Target, a DUF596 domain-containing protein from Enterobacterales (possibly one domain of it): MLTNEEYKEITGAAELQALDSLWAYSIPDNRSPENFSFSERKEVFFYLLEKLLQEGRIRLAKNGVFLEGKLKEQVEMLRSRFPKNEIEMNDGAWFFYDRCPGGAVWFLPGRPPEWT

Starting binder, a nanobody of 117 residues: DVQLVESGGGVVQPGGSLRLSCVASGYTVSNLIVGWYRQAPGKEREKVAHILFGGYAFYADSAKGRFTISRDESKNTVYLQMNSLRPEDTAAYYCRARIRNTAEFYWGQGTLVTVSS

Co-folded model of the target and the binder:
């Protein structure tokens, strides 16, 4: 999927931001043939999200409450509700709609959790 | 508040070019996702292109290969360079901005593009 260096660059740029920034950076570069499809972008986004969650760098929360259940179940809830196309994504605004099951809370060493 | 002012519309012949400008104020353009939309008479408003926080651009199929969206942070401006214009590109063109980390949207007033011989 992504190299370690690509992962670090993208997640560093998205650090302390809401998931709309992670989505915005889920285009590794322009070396893709002509178009990076919505579906391809979605797979990059979920690869990044899953690694961030596995590493404990973020947790998912909605309305001030952390999502419960196994990591895999939380990710699948987000995946199943994810927009089908750019129109539904609405330039990343979808991440702030009620339909989105959770947003990012960042955990950096030596700092309190950063709610987005 | 974010304010957006479009300019650069006009009348051109088929095959011609125009460059639209969207000047943002009230917010740094690098923290906005800015898109261009158009609405022809009797049609629904449709997205033409947008530019992401990191500078990566998206284009609707109707715009690919002919239009280029770009950002000049020093002028807080987003451009739409439109080449090889066709009569079906005739529409009112609007820019829209979304503020990073929010679902806040702002629209410009629009600029008219007419492609006719």
């Amino acid at each position: 999927m992504l190299t370690n260096e690509e992962y670090k660059e993208i997640t560093g740029a998205a650090e302390l931001q809401a998931l709309d920034s992670l989505w915005a950076y889920s285009i590794p570069d322009n070396r893709s043939p002509e178009n990076f499809s919505f579906s391809e972008r979605k797979e990059v986004f979920f690869y990044l999200l899953e690694k961030l969650l596995q590493e404990g760098r973020i947790r998912l929360a909605k309305n001030g409450v952390f999502l419960e259940g196994k990591l895999k179940e939380q990710v699948e809830m987000l995946r199943s509700r994810f927009p089908k196309n750019e129109i539904e994504m609405n330039d990343g605004a979808w991440f702030f709609y009620d339909r989105c099951p959770g947003g990012a809370v960042w955990f950096l060493p030596g700092r309190p959790p950063e709610w987005t | 508040d974010v304010q957006l002012v479009e300019s650069g519309g006009g009348v051109v012949q088929p095959g011609g070019s125009l460059r639209l400008s969207c000047v943002a104020s009230g917010y740094t353009v690098s923290n906005l996702i800015v898109g261009w939309y158009r609405q022809a008479p009797g049609k629904e408003r449709e997205k033409v292109a947008h530019i992401l926080f990191g500078g990566y651009a998206f284009y609707a199929d109707s715009a690919k290969g002919r239009f280029t969206i770009s950002r000049d942070e020093s002028k807080n401006t987003v451009y739409l360079q439109m080449n090889s214009l066709r009569p079906e590109d005739t529409a009112a063109y609007y820019c829209r901005a979304r503020i990073r980390n929010t679902a806040e949207f702002y629209w410009g007033q629009g600029t008219l593009v007419t492609v006719s011989s």

The site spans two stretches of the target, Q17 to I27 and E86 to Y97, each part helix and part loop. The nanobody meets them mainly through CDR2 and CDR3, joined by I33 in CDR1 and framework residues Y37 and K47. Numbering is sequential along each chain, with no antibody scheme applied.

All structures and outcomes here are computed predictions, unverified by measurement. Each trial modifies the incumbent, the best design so far, and is compared with it.

## Trial 1: R96Y and R100Y

Two CDR3 arginines become tyrosine. R96 forms a salt bridge with target D91 and a hydrogen bond with N90, while R100 hydrogen-bonds to target Q17, S21 and Y25. When it comes to this pair, predicted binding gets far worse. No reliable pose emerges. Losing positive charge, especially beside D91, is a plausible cause, but either change could be responsible.

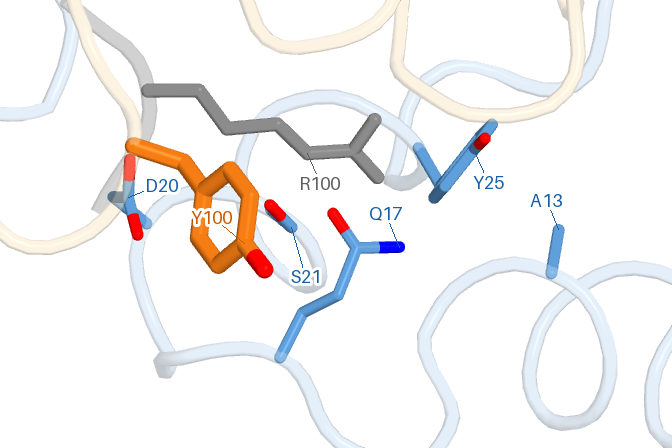
R100Y near target Q17, S21 and Y25, with the old side chain gray, the new one orange and target residues blue. In every panel, a dashed line is a polar contact in that particular model; the text follows the consensus of the predictions, so the two can differ.

## Trial 2: F53T and R100W

F53 in CDR2, which rests against target S21, A24 and Y25, becomes threonine, and R100 trades its hydrogen-bonding guanidinium for a tryptophan ring. Our model estimates that binding is greatly diminished. It cannot place the binder with confidence, perhaps because both changes disturb contacts along the same target helix.

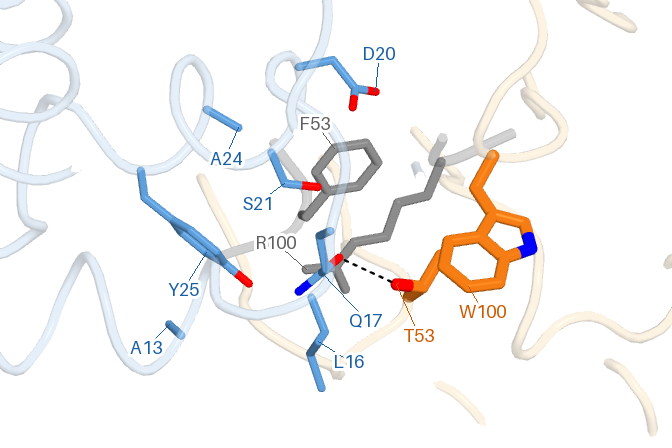
R100W and F53T near target Q17, S21, A24 and Y25.

## Trial 3: Y56N

CDR2's Y56, lying against target I27, becomes the smaller asparagine. The variant is predicted to be on par with the incumbent, which stays. N56 still touches I27, although binder R100 loses its hydrogen bond to target Q17. The ring at 56 appears dispensable.

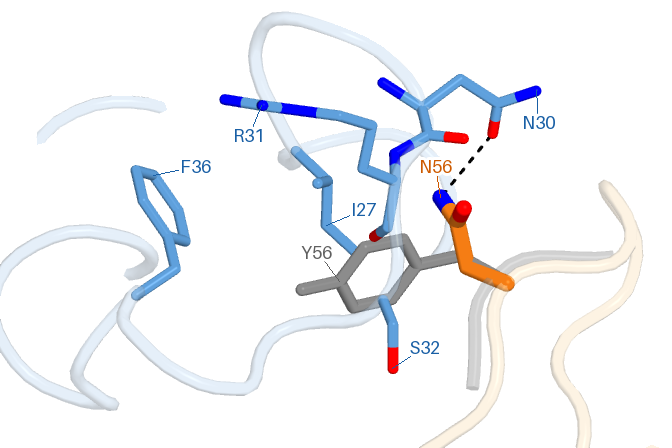
Y56N near target I27, N30 and F36.

## Trial 4: I33V and Y56M

Binder I33, touching target D91, shortens to valine, and Y56, on target I27, becomes methionine. With these changes, affinity is expected to stay put, and neither is kept. Both contacts survive, suggesting that these hydrophobic replacements do much the same job.

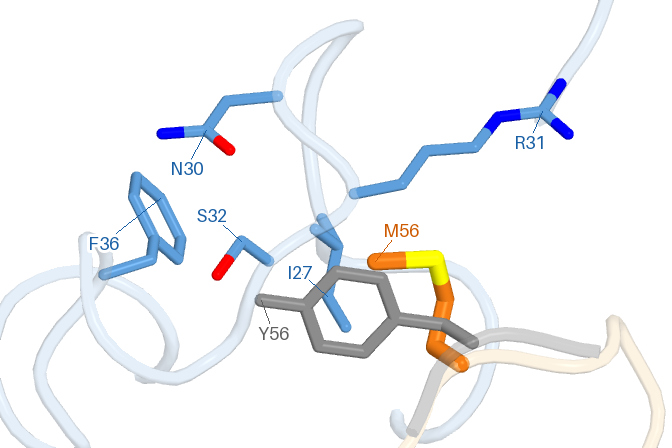
Y56M near target I27, N30 and F36.

## Trial 5: A103L

A103 in CDR3, which sits against target F96, grows to leucine. Seemingly, the variant's modelled affinity is far lower than the incumbent's. No convincing complex forms. A side chain that projects this far may not fit beside F96.

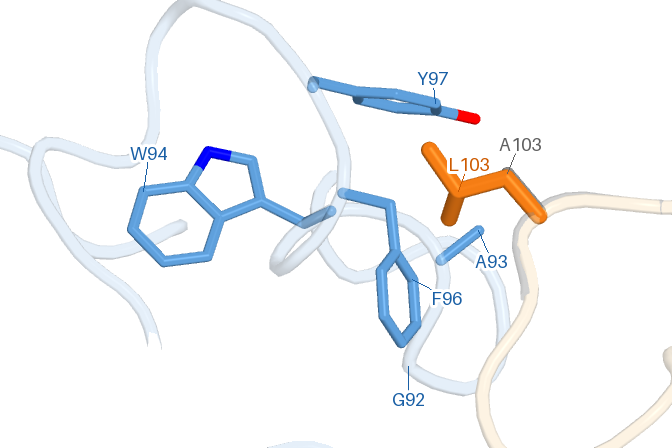
A103L laid onto the earlier pose, near target A93, F96 and Y97.

## Trial 6: Y56W and T102I

Tryptophan replaces Y56 against target I27, and isoleucine replaces CDR3's T102, which only grazes target F96. For this pair, predicted binding gets worse. W56 extends its contacts to target D29 and P33, while I102 remains at the edge of F96. The contacts do not explain the decline, and neither change is isolated.

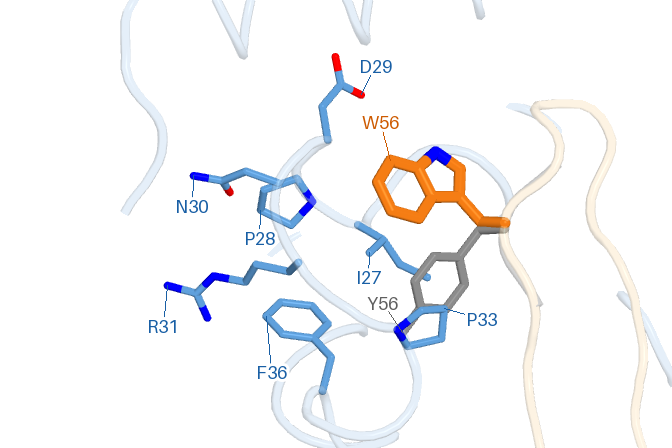
Y56W near target I27, D29 and P33.

## Trial 7: T102G

Binder T102 loses its side chain, having made only slight contact with target F96. The model estimates that this diminishes binding. G102 brushes target D20 and F96, and binder R100 loses its hydrogen bond to target S21. Threonine may help hold CDR3 in shape despite contributing little contact itself.

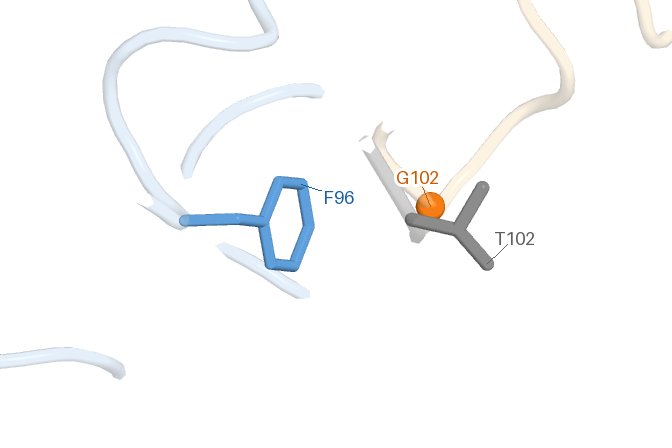
T102G beside target F96.

## Trial 8: V34M and I99R

V34 in CDR1 becomes methionine and I99 in CDR3 becomes arginine; neither original residue consistently touches the target. The prediction is a looser binder than the incumbent. The replacements make no lasting contact either. Binder Y56 gains a hydrogen bond to the backbone of target I27, but R98 stops packing against target D91 and R100 lets go of target Q17. The effect is probably indirect, through loop shape.

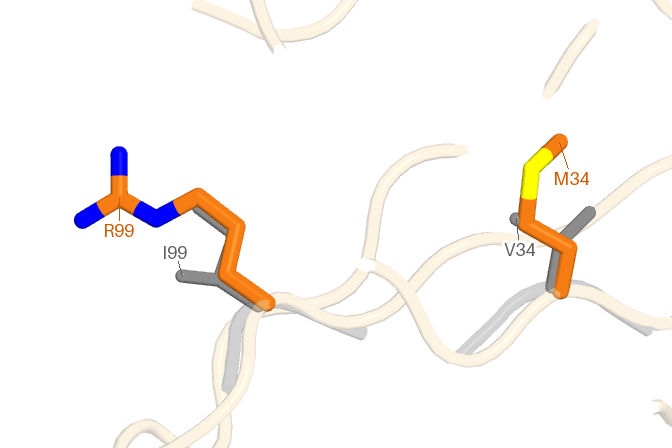
V34M and I99R, with no target residue close enough to draw.

## Trial 9: L52F

L52 in CDR2, in contact with target A24, becomes phenylalanine. In that event, predicted affinity stays about level, and leucine is retained. The ring also reaches target W23 and D91, so there seems to be room here, though filling it brings no evident gain.

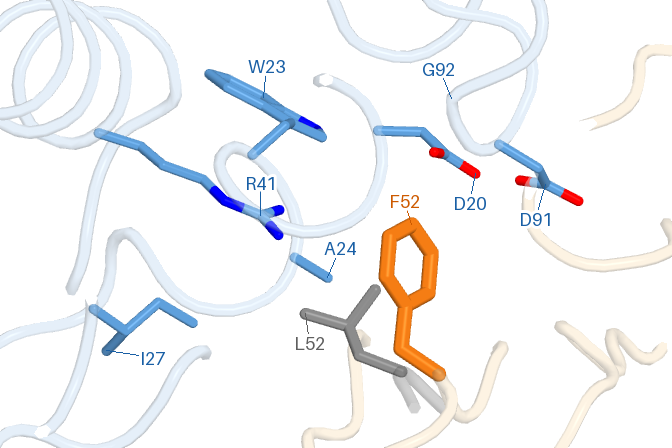
L52F near target W23, A24 and D91.

## Trial 10: R98G and N101S

Two CDR3 residues shrink, to glycine and serine. R98 forms a salt bridge with target D20, lies along D91 to A93 and hydrogen-bonds to the D91 backbone. N101 hydrogen-bonds to target Q17, the A18 backbone and, through its own backbone, D20. The variant's computed affinity appears far lower than the incumbent's. Its placement is uncertain, plausibly because much of this polar network is removed.

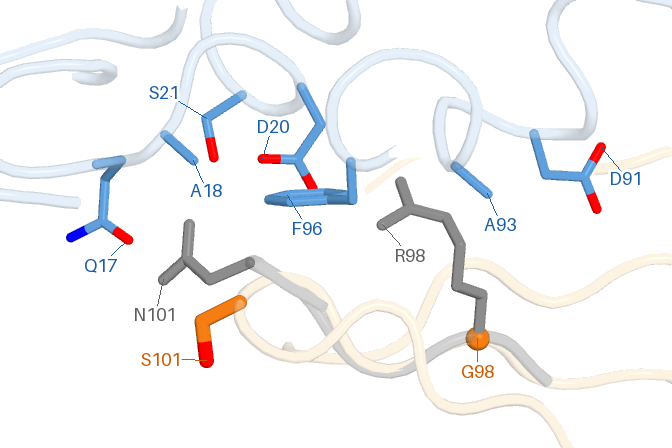
R98G and N101S laid onto the earlier pose, near target Q17, A18, D20 and D91.

## Trial 11: R98G

Binder R98, the partner of target D20, now becomes glycine on its own. Here predicted binding gets far worse. The binder again has no dependable pose, so this loss is enough without N101S. The long, charged arginine probably ties the two stretches of the site together.

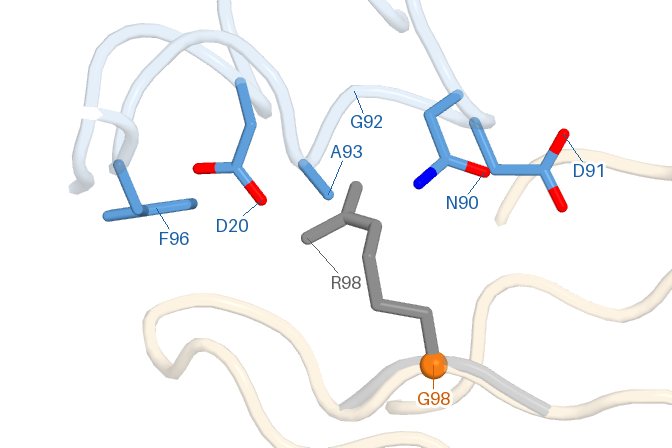
R98G laid onto the earlier pose, near target D20, D91, G92 and A93.

## Trial 12: L52Y

Binder L52, against target A24, becomes tyrosine. Our model estimates that this boosts binding, and the variant becomes the incumbent. Y52 contacts target W23, A24, D91 and G92, and hydrogen-bonds to W23 and the G92 backbone. Elsewhere, binder Y56 reaches target R41, and binder F105 leaves target N90. Since phenylalanine brings no gain, the hydroxyl's hydrogen bonds likely make the difference.

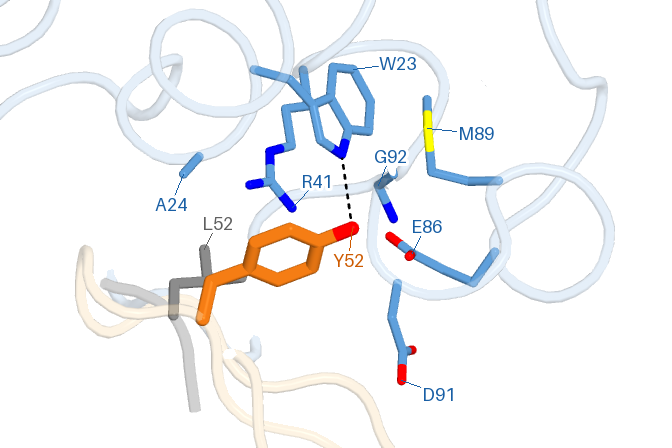
L52Y near target W23, A24, D91 and G92.

## Trial 13: I33V and A103P

Valine replaces I33 beside target D91, and proline replaces A103 against target F96. The variant is predicted to bind more tightly than the incumbent and takes its place, carrying Y52 along. Both contacts persist. Binder F105 regains target N90, while R98 and R100 stop packing against target D91 and Q17, respectively. Compact proline may stiffen CDR3 without leucine's reach, but neither change is tested alone, so the credit remains with the pair.

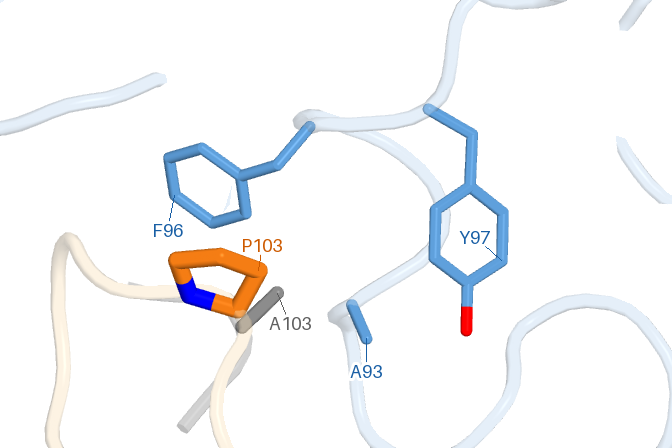
A103P near target A93, F96 and Y97.

## Trial 14: H50Q

H50 in CDR2, which hydrogen-bonds to target D91 in the incumbent, becomes glutamine. In the event of this change, affinity is expected to decrease sharply. The binder adopts a different pose, with Q50 hydrogen-bonding to target E9 and D29. The histidine ring may support the arrangement around D91 in a way flexible glutamine cannot.

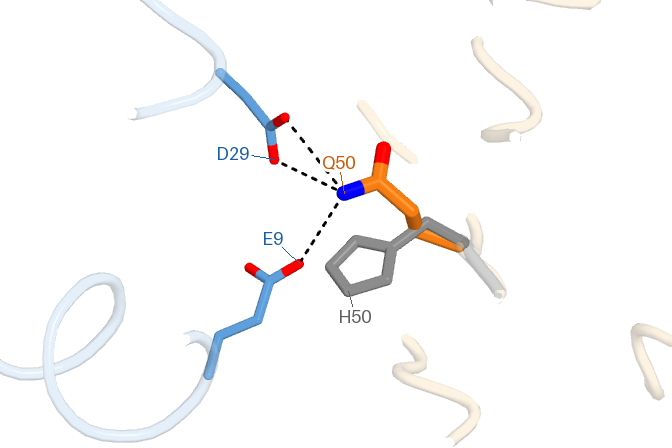
H50Q near target E9 and D29, with the old binder laid onto the new pose.

## Trial 15: V33Y and T102L

Binder V33, against target D91, becomes tyrosine, and T102, on the fringe of target F96, becomes leucine. The modelled affinity seems far lower than the incumbent's. Y33 touches target D20, A24 and D91 and hydrogen-bonds to D20, but binder Y52 loses its bond to the target G92 backbone. L102 still hardly meets F96. Crowding at 33 may disturb Y52, though losing T102 could also contribute.

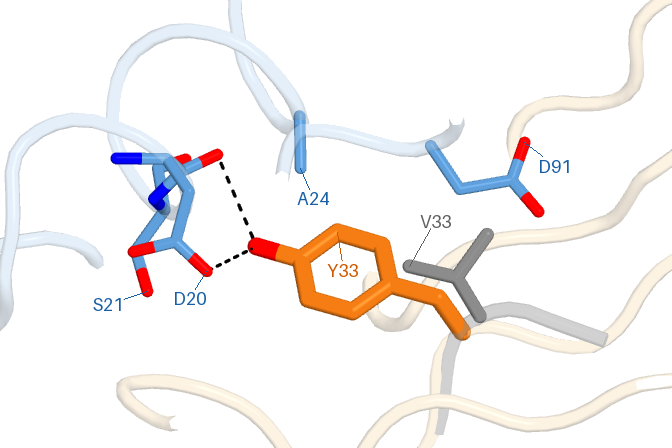
V33Y near target D20, A24 and D91.

## Trial 16: V33Q and R100G

Glutamine replaces V33 beside target D91, and glycine replaces R100, which by now hydrogen-bonds only to target Y25. As for this pair, predicted binding gets far worse. No trustworthy pose is found. Lost nonpolar packing at 33, a slacker CDR3, or both could account for it.

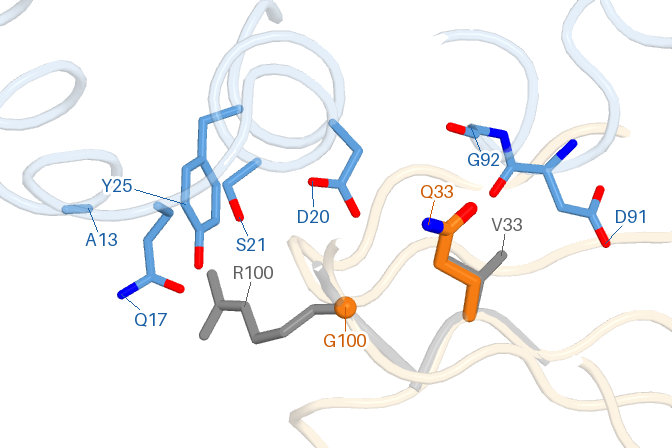
R100G and V33Q laid onto the earlier pose, near target Q17, Y25 and D91.

## Trial 17: R96L and T102L

Leucine replaces both binder R96, the partner of target N90 and D91, and T102, which skims target F96. The model estimates greatly diminished binding, so the incumbent stands. The complex has no well-defined pose. Leucine cannot replace the salt bridge to D91, a likely factor, although the change at 102 clouds the attribution.

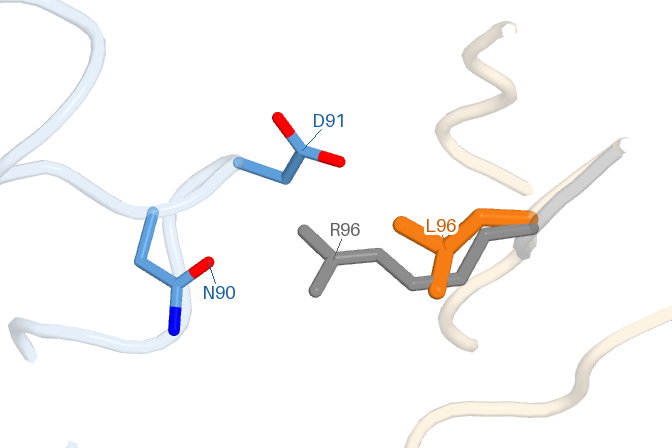
R96L laid onto the earlier pose, near target N90 and D91.

## The resulting design

The best design, from trial 13, carries I33V, L52Y and A103P. It is predicted to bind far better than the start, with a confidently modelled interface.

Final sequence: DVQLVESGGGVVQPGGSLRLSCVASGYTVSNLVVGWYRQAPGKEREKVAHIYFGGYAFYADSAKGRFTISRDESKNTVYLQMNSLRPEDTAAYYCRARIRNTPEFYWGQGTLVTVSS

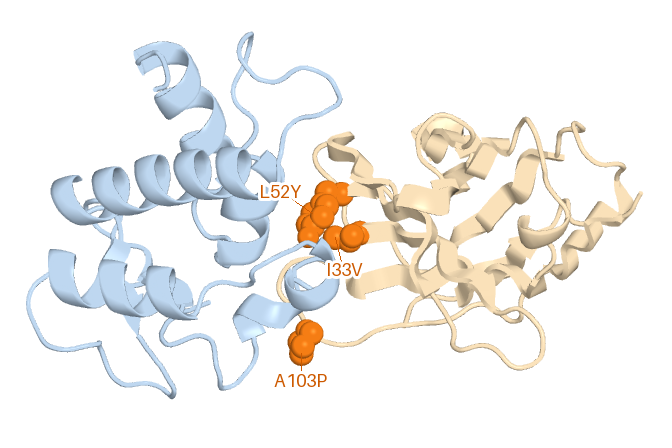
The final complex, with the target pale blue, the binder pale orange and side chains that differ from the start as orange spheres.

## What the target wants

The predictions favor a binder that supplies positive charge and hydrogen bonds to target D20 and D91. Binder R98 pairs with D20, while Y37, K47, H50 and R96 surround D91. Single changes support keeping R98 and H50; the case for R96, R100 and N101 rests on contacts and paired changes, and Y37 and K47 are untested.

At binder position 52 they favor tyrosine, which offers both a ring and hydrogen bonds to target W23 and G92. Compact side chains suit 33 and 103, with valine and proline the best pair tried, and aromatic F53 covers the target helix around A24. Position 56 tolerates asparagine or methionine without a predicted gain.

The predictions argue against removing the CDR3 arginines, putting leucine at 103 or replacing T102, and less certainly against bulk at 33. Extra contact alone is a poor guide: the favored changes fit the available space while preserving the salt bridges to D20 and D91.